# A minibinder along a strand of a DUF192 protein

A tryptophan sits at the heart of this site, on a strand flanked by arginines and close to a pair of prolines. It belongs to the target, a DUF192 domain-containing protein from Gammaproteobacteria.

Target sequence: MGRLGRGWLLMLALFAVTPLQAQAIQAMLGGHSFQLELVADPDSRRQGLMGRTDLAAGEGMLFDFPEGTRPVIWMRNMQISLDLLFVDENARLVQIFAKVPPCAAPPCALYQADQALRFVIEVPPGTAEKLGLEVGDRLDLADHQLSPPPPY

The starting minibinder, 89 residues long: MLDSFEELKDYSIEFIYNPDDNSVYAKLYLDKDDDEDYSELVEKIATYIEYLAEENNLDVIYIYIKFYVNDGGKESVEYFEIAGSSPEQ

Here is the predicted structure of the unmutated complex.
Amino acid sequence: MGRLGRGWLLMLALFAVTPLQAQAIQAMLGGHSFQLELVADPDSRRQGLMGRTDLAAGEGMLFDFPEGTRPVIWMRNMQISLDLLFVDENARLVQIFAKVPPCAAPPCALYQADQALRFVIEVPPGTAEKLGLEVGDRLDLADHQLSPPPPY
Amino acid sequence: MLDSFEELKDYSIEFIYNPDDNSVYAKLYLDKDDDEDYSELVEKIATYIEYLAEENNLDVIYIYIKFYVNDGGKESVEYFEIAGSSPEQ
Repeated sequence: MGRLGRGWLLMLALFAVTPLQAQAIQAMLGGHSFQLELVADPDSRRQGLMGRTDLAAGEGMLFDFPEGTRPVIWMRNMQISLDLLFVDENARLVQIFAKVPPCAAPPCALYQADQALRFVIEVPPGTAEKLGLEVGDRLDLADHQLSPPPPY
Repeated sequence: MLDSFEELKDYSIEFIYNPDDNSVYAKLYLDKDDDEDYSELVEKIATYIEYLAEENNLDVIYIYIKFYVNDGGKESVEYFEIAGSSPEQ
């Protein structure tokens, strides 16, 4: 027996894990209130706007990416157009792709971030124009940008 | 067959397809060039994956790309996620 002792350290940590409900961020974009569904893990980001055939005014999606990620959005399998708002870690709008159409057939167009970015916001087409959103604007994301980025 | 795929043969690219969630993970090793525009390489990789998916009747909805970049002996990693939609209902 090469061991001098044998010990069990059984650490039972009972964490109350609440099932993840659809999370939303109450944002203000151009002075208008938006309910943005938060998609912050790989499974949620894959699902995106799954099954949607419309997106109501004041609704959208907030993709939250791991640190150092360059987001690339495509409209594969989409039935509706979107405005794509690319947002940095300080909640500053840095790129806008307006009225992006569904991808009719591969190869799908890619809407690429010019740098690593924390967020992409998807809203109804024409939202940026209607609300006067411009590159350089600081968005009110209810301080969500102060939370840590999601893991990989 | 697109002729742009000939450029991809100059890279060591590893692809892993996950049928459980219809995703592809791609990994490349490359040397940094100060003038290189990764956006075009990302488009070529994504187009190639879409071509293969079409040829095999697969619905690829998510692509994660990782570049291992050698910058004068210093290694860094660039990540790209291609996301934003789900299968049509």

In the starting model, the binder's fourth strand paired with the backbone of target Arg70, Val72 and that tryptophan, Trp74, while its second helix lay against target Pro107, Leu110 and Gln112. All structures and effects on binding described here were predicted by computer, and none was measured at the bench.

A script chose the swaps, making each variant from the best binder so far, called the template.

## The paired strand and the helix beside it

The first variant changed phenylalanine 80 to serine, removing a ring on the binder's fourth strand that rested against target Arg70 and Val72. The modelled interface deteriorated. Serine hardly reached either residue, and despite new contacts elsewhere, the paired strands probably missed the ring's nonpolar cover.

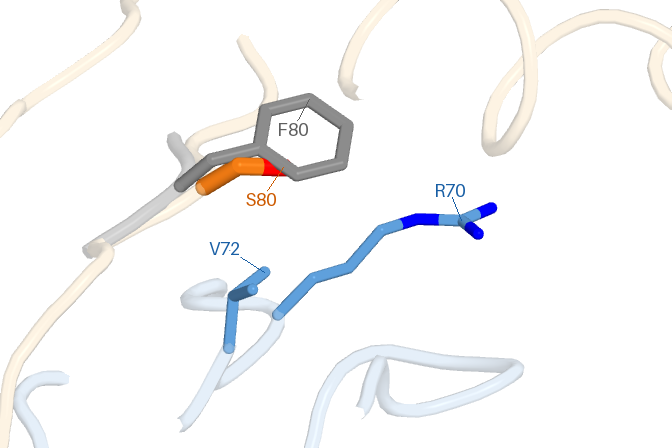
Phenylalanine 80 to serine beside target Arg70 and Val72, with the old side chain gray, the new one orange and target residues blue. These views use one predicted model apiece and draw its polar contacts as dashes; the text goes by what most predictions agree on, which may be fewer bonds.

On the same strand, glutamate 78 to arginine replaced a salt-bridge partner of target Arg70. Predicted affinity fell. Two positive groups now sat close together, so attraction had likely given way to repulsion.

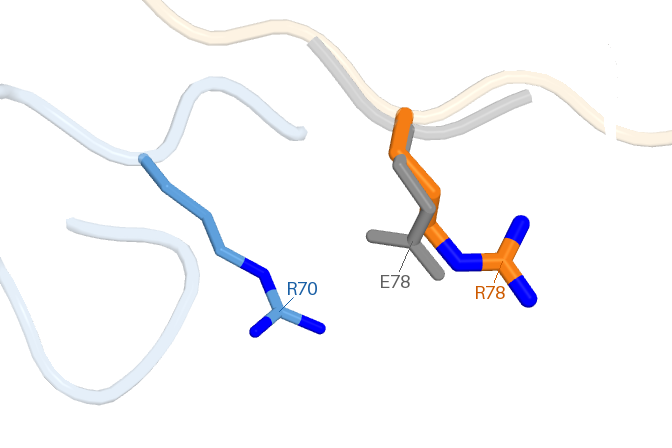
Glutamate 78 to arginine, with target Arg70.

In the binder's second helix, threonine 47 to alanine shortened a side chain that leaned on target Pro107. The prediction was essentially unchanged. Alanine only grazed the proline, suggesting that this contact contributed little, and the template kept threonine.

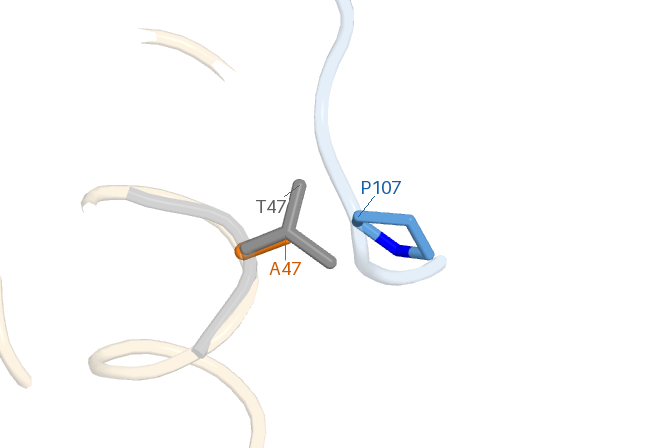
Threonine 47 to alanine, with target Pro107.

Back on the fourth strand, isoleucine 82 to methionine altered a residue nestled among target Val72, Trp74 and Leu110. This variant came out behind in the prediction. Methionine touched the same residues, so those contacts do not explain the result, although a long, flexible chain may suit the spot less than a branched one that favors strands.

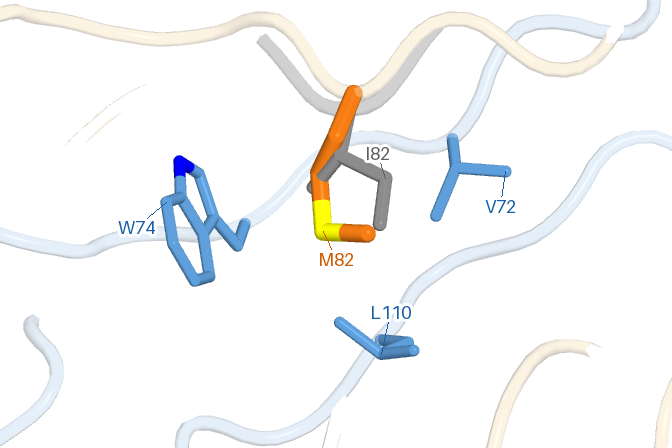
Isoleucine 82 to methionine among target Val72, Trp74 and Leu110.

Tyrosine 38 to alanine trimmed a binder loop residue that had no lasting contact with the target. Predicted affinity held level, and the swap was set aside. Alanine also stayed clear of the target, while new hydrogen bonds from binder Ser39 and Glu43 to target Gln112 brought no evident gain.

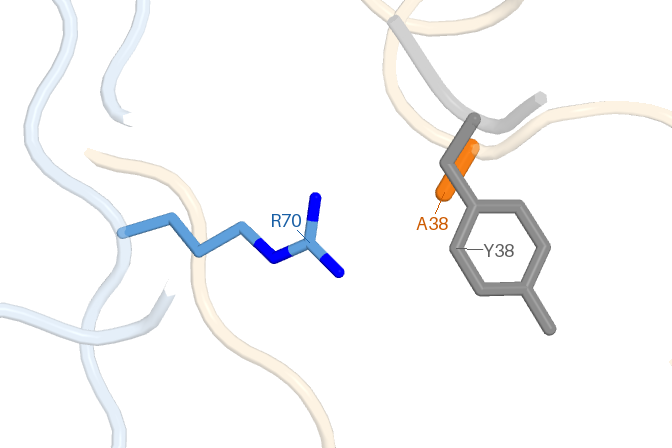
Tyrosine 38 to alanine, with target Arg70.

## The strand and its neighboring loops

Just past the binder's fourth strand, serine 85 to glycine removed a side chain that lay against target Arg76 and hydrogen-bonded to its backbone. The modelled interface improved, and this variant became the template. Glycine itself made little contact, but binder Ser86 moved from target Met50 to form backbone hydrogen bonds with Arg76 and Asn77. Glycine's small size and freedom to bend probably let the loop settle there.

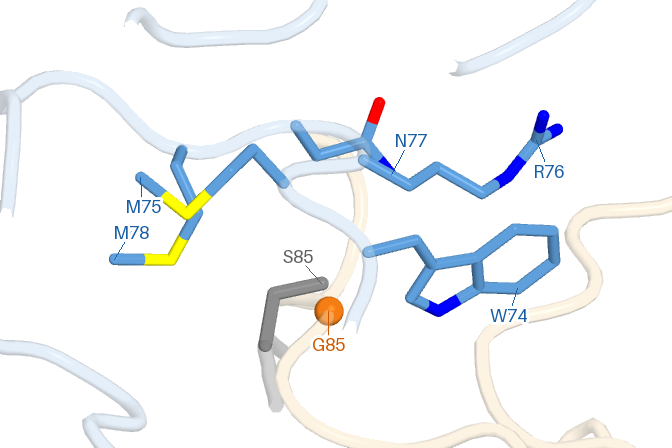
Serine 85 to glycine, with target Trp74 through Met78.

Glutamate 81 to serine changed a strand residue that formed a salt bridge with target Arg45 and touched Phe65 and Thr69. The variant drew level in the prediction and was not kept. Serine retained the contact with target Phe65 and the backbone pairing with Arg70 and Val72. The salt bridge vanished, as did those of binder Asp21 and Asp59, so either these were dispensable or new packing elsewhere compensated.

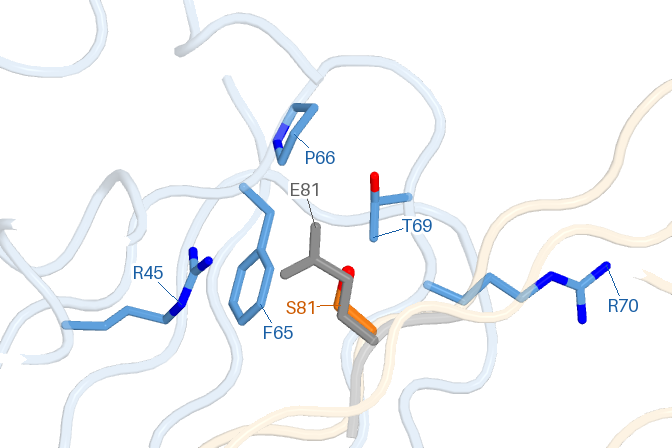
Glutamate 81 to serine, with target Arg45, Phe65, Thr69 and Arg70.

In the loop before the binder's third strand, isoleucine 61 to asparagine replaced a residue with a backbone hydrogen bond to target Trp74. Predicted affinity fell. That bond was gone, and asparagine merely brushed target Arg46, Trp74 and Arg76. The nonpolar side chain may have held the loop's backbone in position.

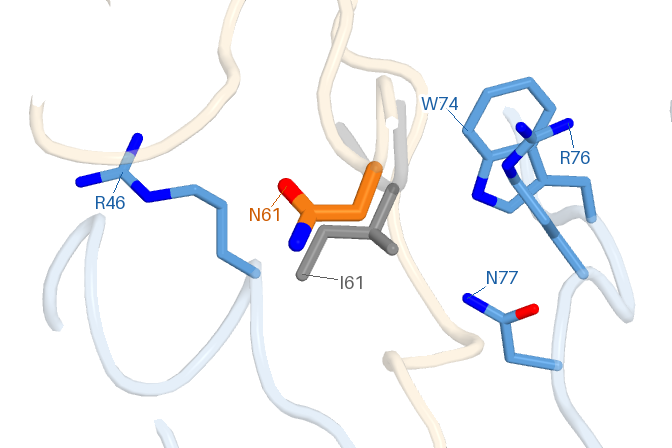
Isoleucine 61 to asparagine near target Arg46, Trp74 and Arg76.

Tyrosine 79 to asparagine involved a strand residue that paired with the backbone of target Arg70 and rested against Tyr152. It came out ahead in the prediction and joined Gly85 in the template. Asparagine kept the pairing, gave up the packing and gained nothing new, so the contacts leave this improvement unexplained.

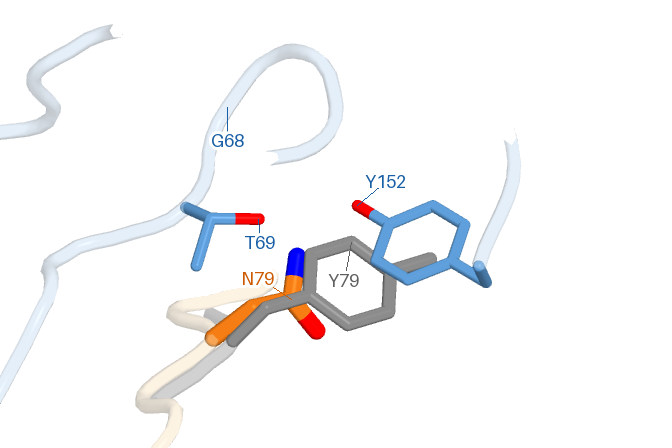
Tyrosine 79 to asparagine, with target Gly68, Thr69 and Tyr152.

Aspartate 59 to tyrosine exchanged a binder loop residue that formed a salt bridge with target Arg76. The modelled interface deteriorated. Tyrosine found no stable partner, and binder Ile61 lost its backbone hydrogen bond to target Trp74. Since the bridge had disappeared without a net cost in the Ser81 variant, disturbance of the loop may be the better explanation.

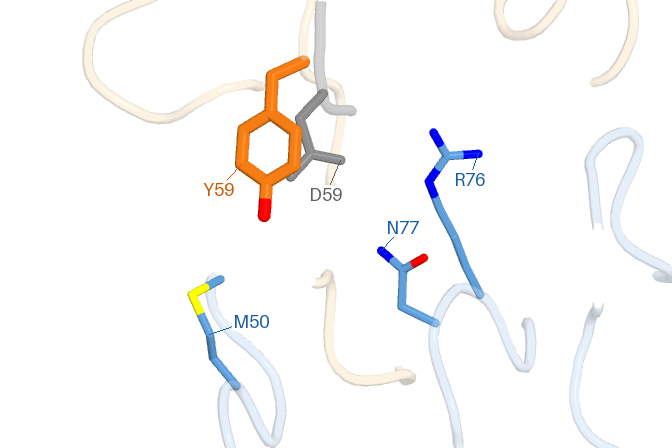
Aspartate 59 to tyrosine, with target Met50, Arg76 and Asn77.

## Around target Gln112 and Leu110

On the second helix, serine 39 to glutamate lengthened a residue linked to target Gln112 by a backbone hydrogen bond. Predicted affinity stayed about the same, and serine remained. Glutamate preserved the bond and added packing against the glutamine, apparently of little value.

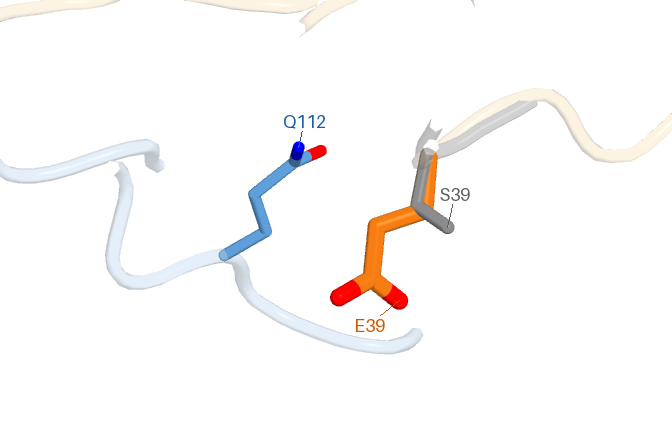
Serine 39 to glutamate, with target Gln112.

Isoleucine 82 to valine took one carbon from the side chain lying against target Val72, Trp74 and Leu110. The modelled interface held steady, and the template was unchanged. Valine no longer reached Leu110 but kept the other partners. Taken with the methionine result, this suggested that branching near the backbone mattered more than reach.

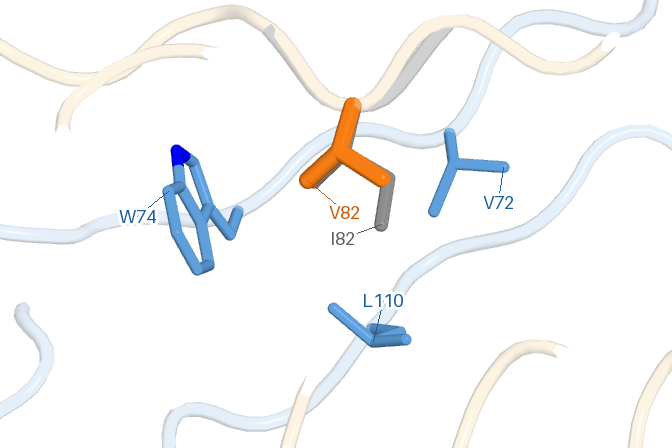
Isoleucine 82 to valine among target Val72, Trp74 and Leu110.

## The loops facing target Arg46, Met50 and Arg76

Glycine 85 to leucine put a bulky side chain where the binder had only skimmed target Gln47, Gly48, Leu49, Trp74 and Arg76. Predicted affinity fell sharply. Leucine pressed against target Gly48, Leu49, Met61 and Met78, but binder Ser86 lost its backbone bonds to target Arg76 and Asn77. The added bulk likely displaced the loop, at a cost the new packing could not repay.

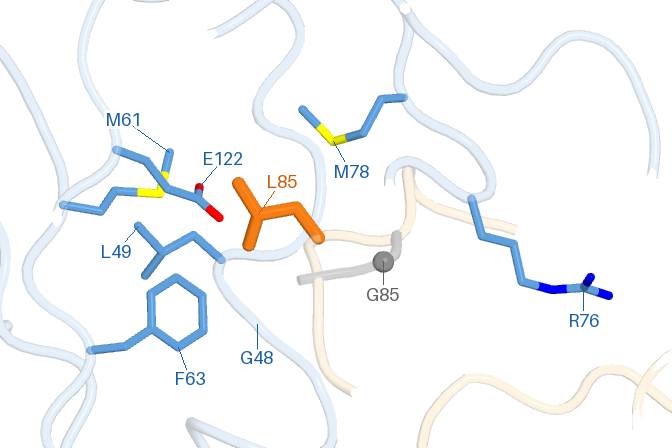
Glycine 85 to leucine, with target Gly48, Leu49, Met61, Arg76 and Met78.

Next door, serine 86 to glutamate changed the residue that made those backbone bonds and also hydrogen-bonded to the backbone of target Gly51. The prediction placed it alongside the template, which stayed as it was. Glutamate kept these links and added contacts with target Leu49, Met50 and Met78. The cost of partly burying a charge may have offset them.

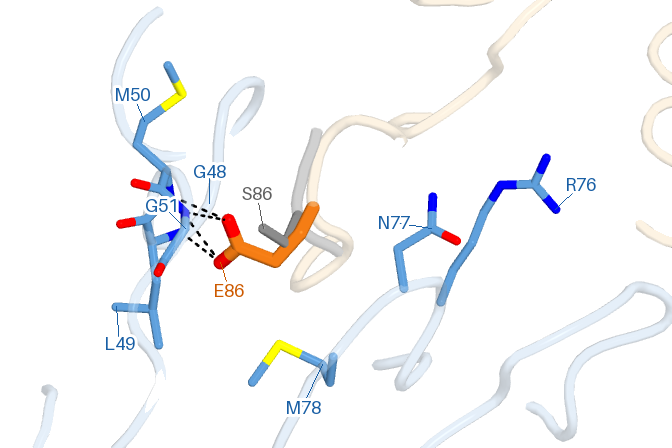
Serine 86 to glutamate, with target Gly48 through Gly51 and Arg76 through Met78.

Valine 60 to arginine introduced a charge at a loop position with a backbone hydrogen bond to target Arg76. Predicted affinity was little changed, and valine stayed. The binder shifted on the target, with the new arginine lying against target Arg46 despite their like charges. Binder Asp21 lost its salt bridge while binder Tyr62 gained contacts with target Pro42 and Asp43, so gains and losses may have cancelled.

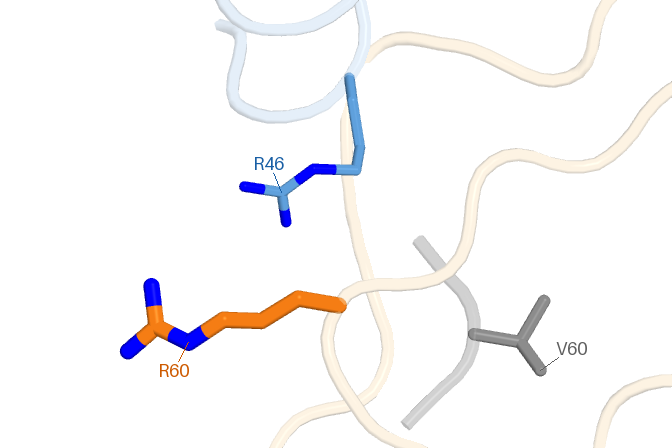
Valine 60 to arginine near target Arg46, with the old binder laid onto the new pose.

In another binder loop, aspartate 21 to glutamine neutralized a residue that bridged to target Arg46 but also sat near the negative Asp43. The modelled interface was neither better nor worse, and the swap was dropped. Glutamine still touched Arg46, perhaps trading lost attraction for relief from repulsion. The bridge from binder Asp59 to target Arg76 also lapsed.

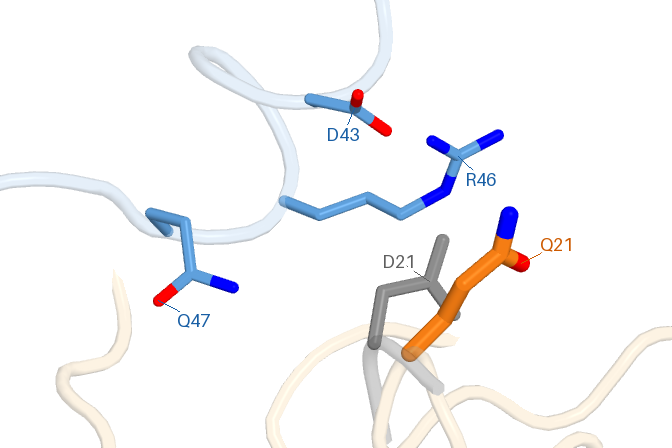
Aspartate 21 to glutamine, with target Asp43, Arg46 and Gln47.

Glycine 85 to serine restored the original residue where glycine made only glancing contacts, including those with target Trp74 and Arg76. This variant came out behind in the prediction. Serine hydrogen-bonded to Trp74 and lay against Arg76, while binder Ile61 lost its own bond to target Trp74. Even a small side chain seemed to disturb this corner.

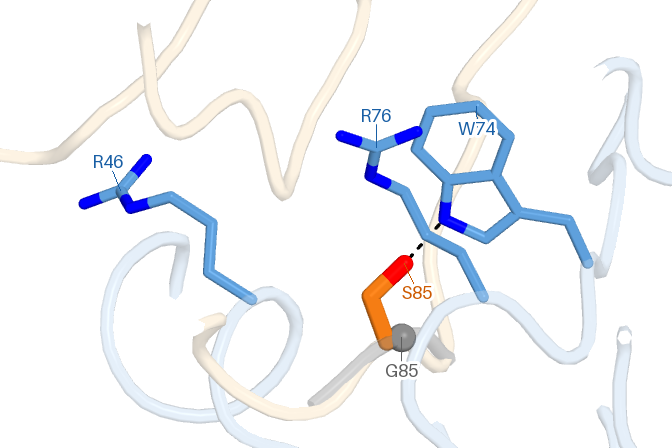
Glycine 85 to serine, with target Arg46, Trp74 and Arg76.

## The interface as a whole

The best design carried two swaps, serine 85 to glycine and tyrosine 79 to asparagine. It came out far ahead of the start in the prediction, with a confidently modelled interface.

Its sequence: MLDSFEELKDYSIEFIYNPDDNSVYAKLYLDKDDDEDYSELVEKIATYIEYLAEENNLDVIYIYIKFYVNDGGKESVENFEIAGGSPEQ

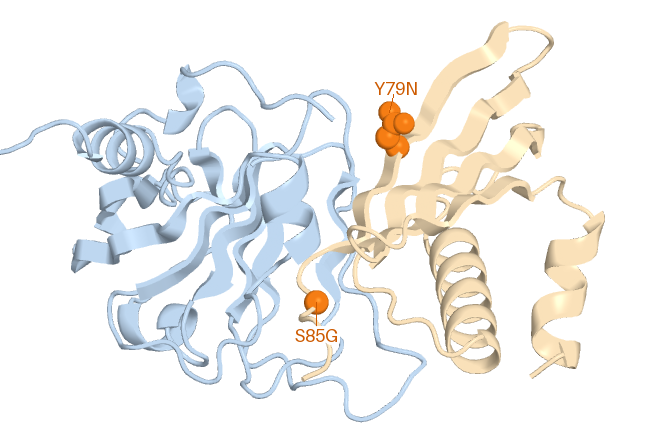
The whole final complex, with the target pale blue, the binder pale orange and side chains that differ from the start as orange spheres.

The predictions favored a binder strand paired with target Arg70, Val72 and Trp74. Along it, they preferred a negative charge to a positive one at 78, asparagine to tyrosine at 79, an aromatic ring to serine at 80, and isoleucine or valine to methionine at 82. Single swaps at binder positions 21, 38, 39, 47, 60, 81 and 86 made little difference.

In the binder's loops, the predictions favored acidic Asp59, nonpolar Ile61 and above all glycine at 85, a combination that preserved backbone hydrogen bonds to target Trp74, Arg76 and Asn77. They argued against adding bulk at the expense of those bonds, even when the larger side chain touched more of the target.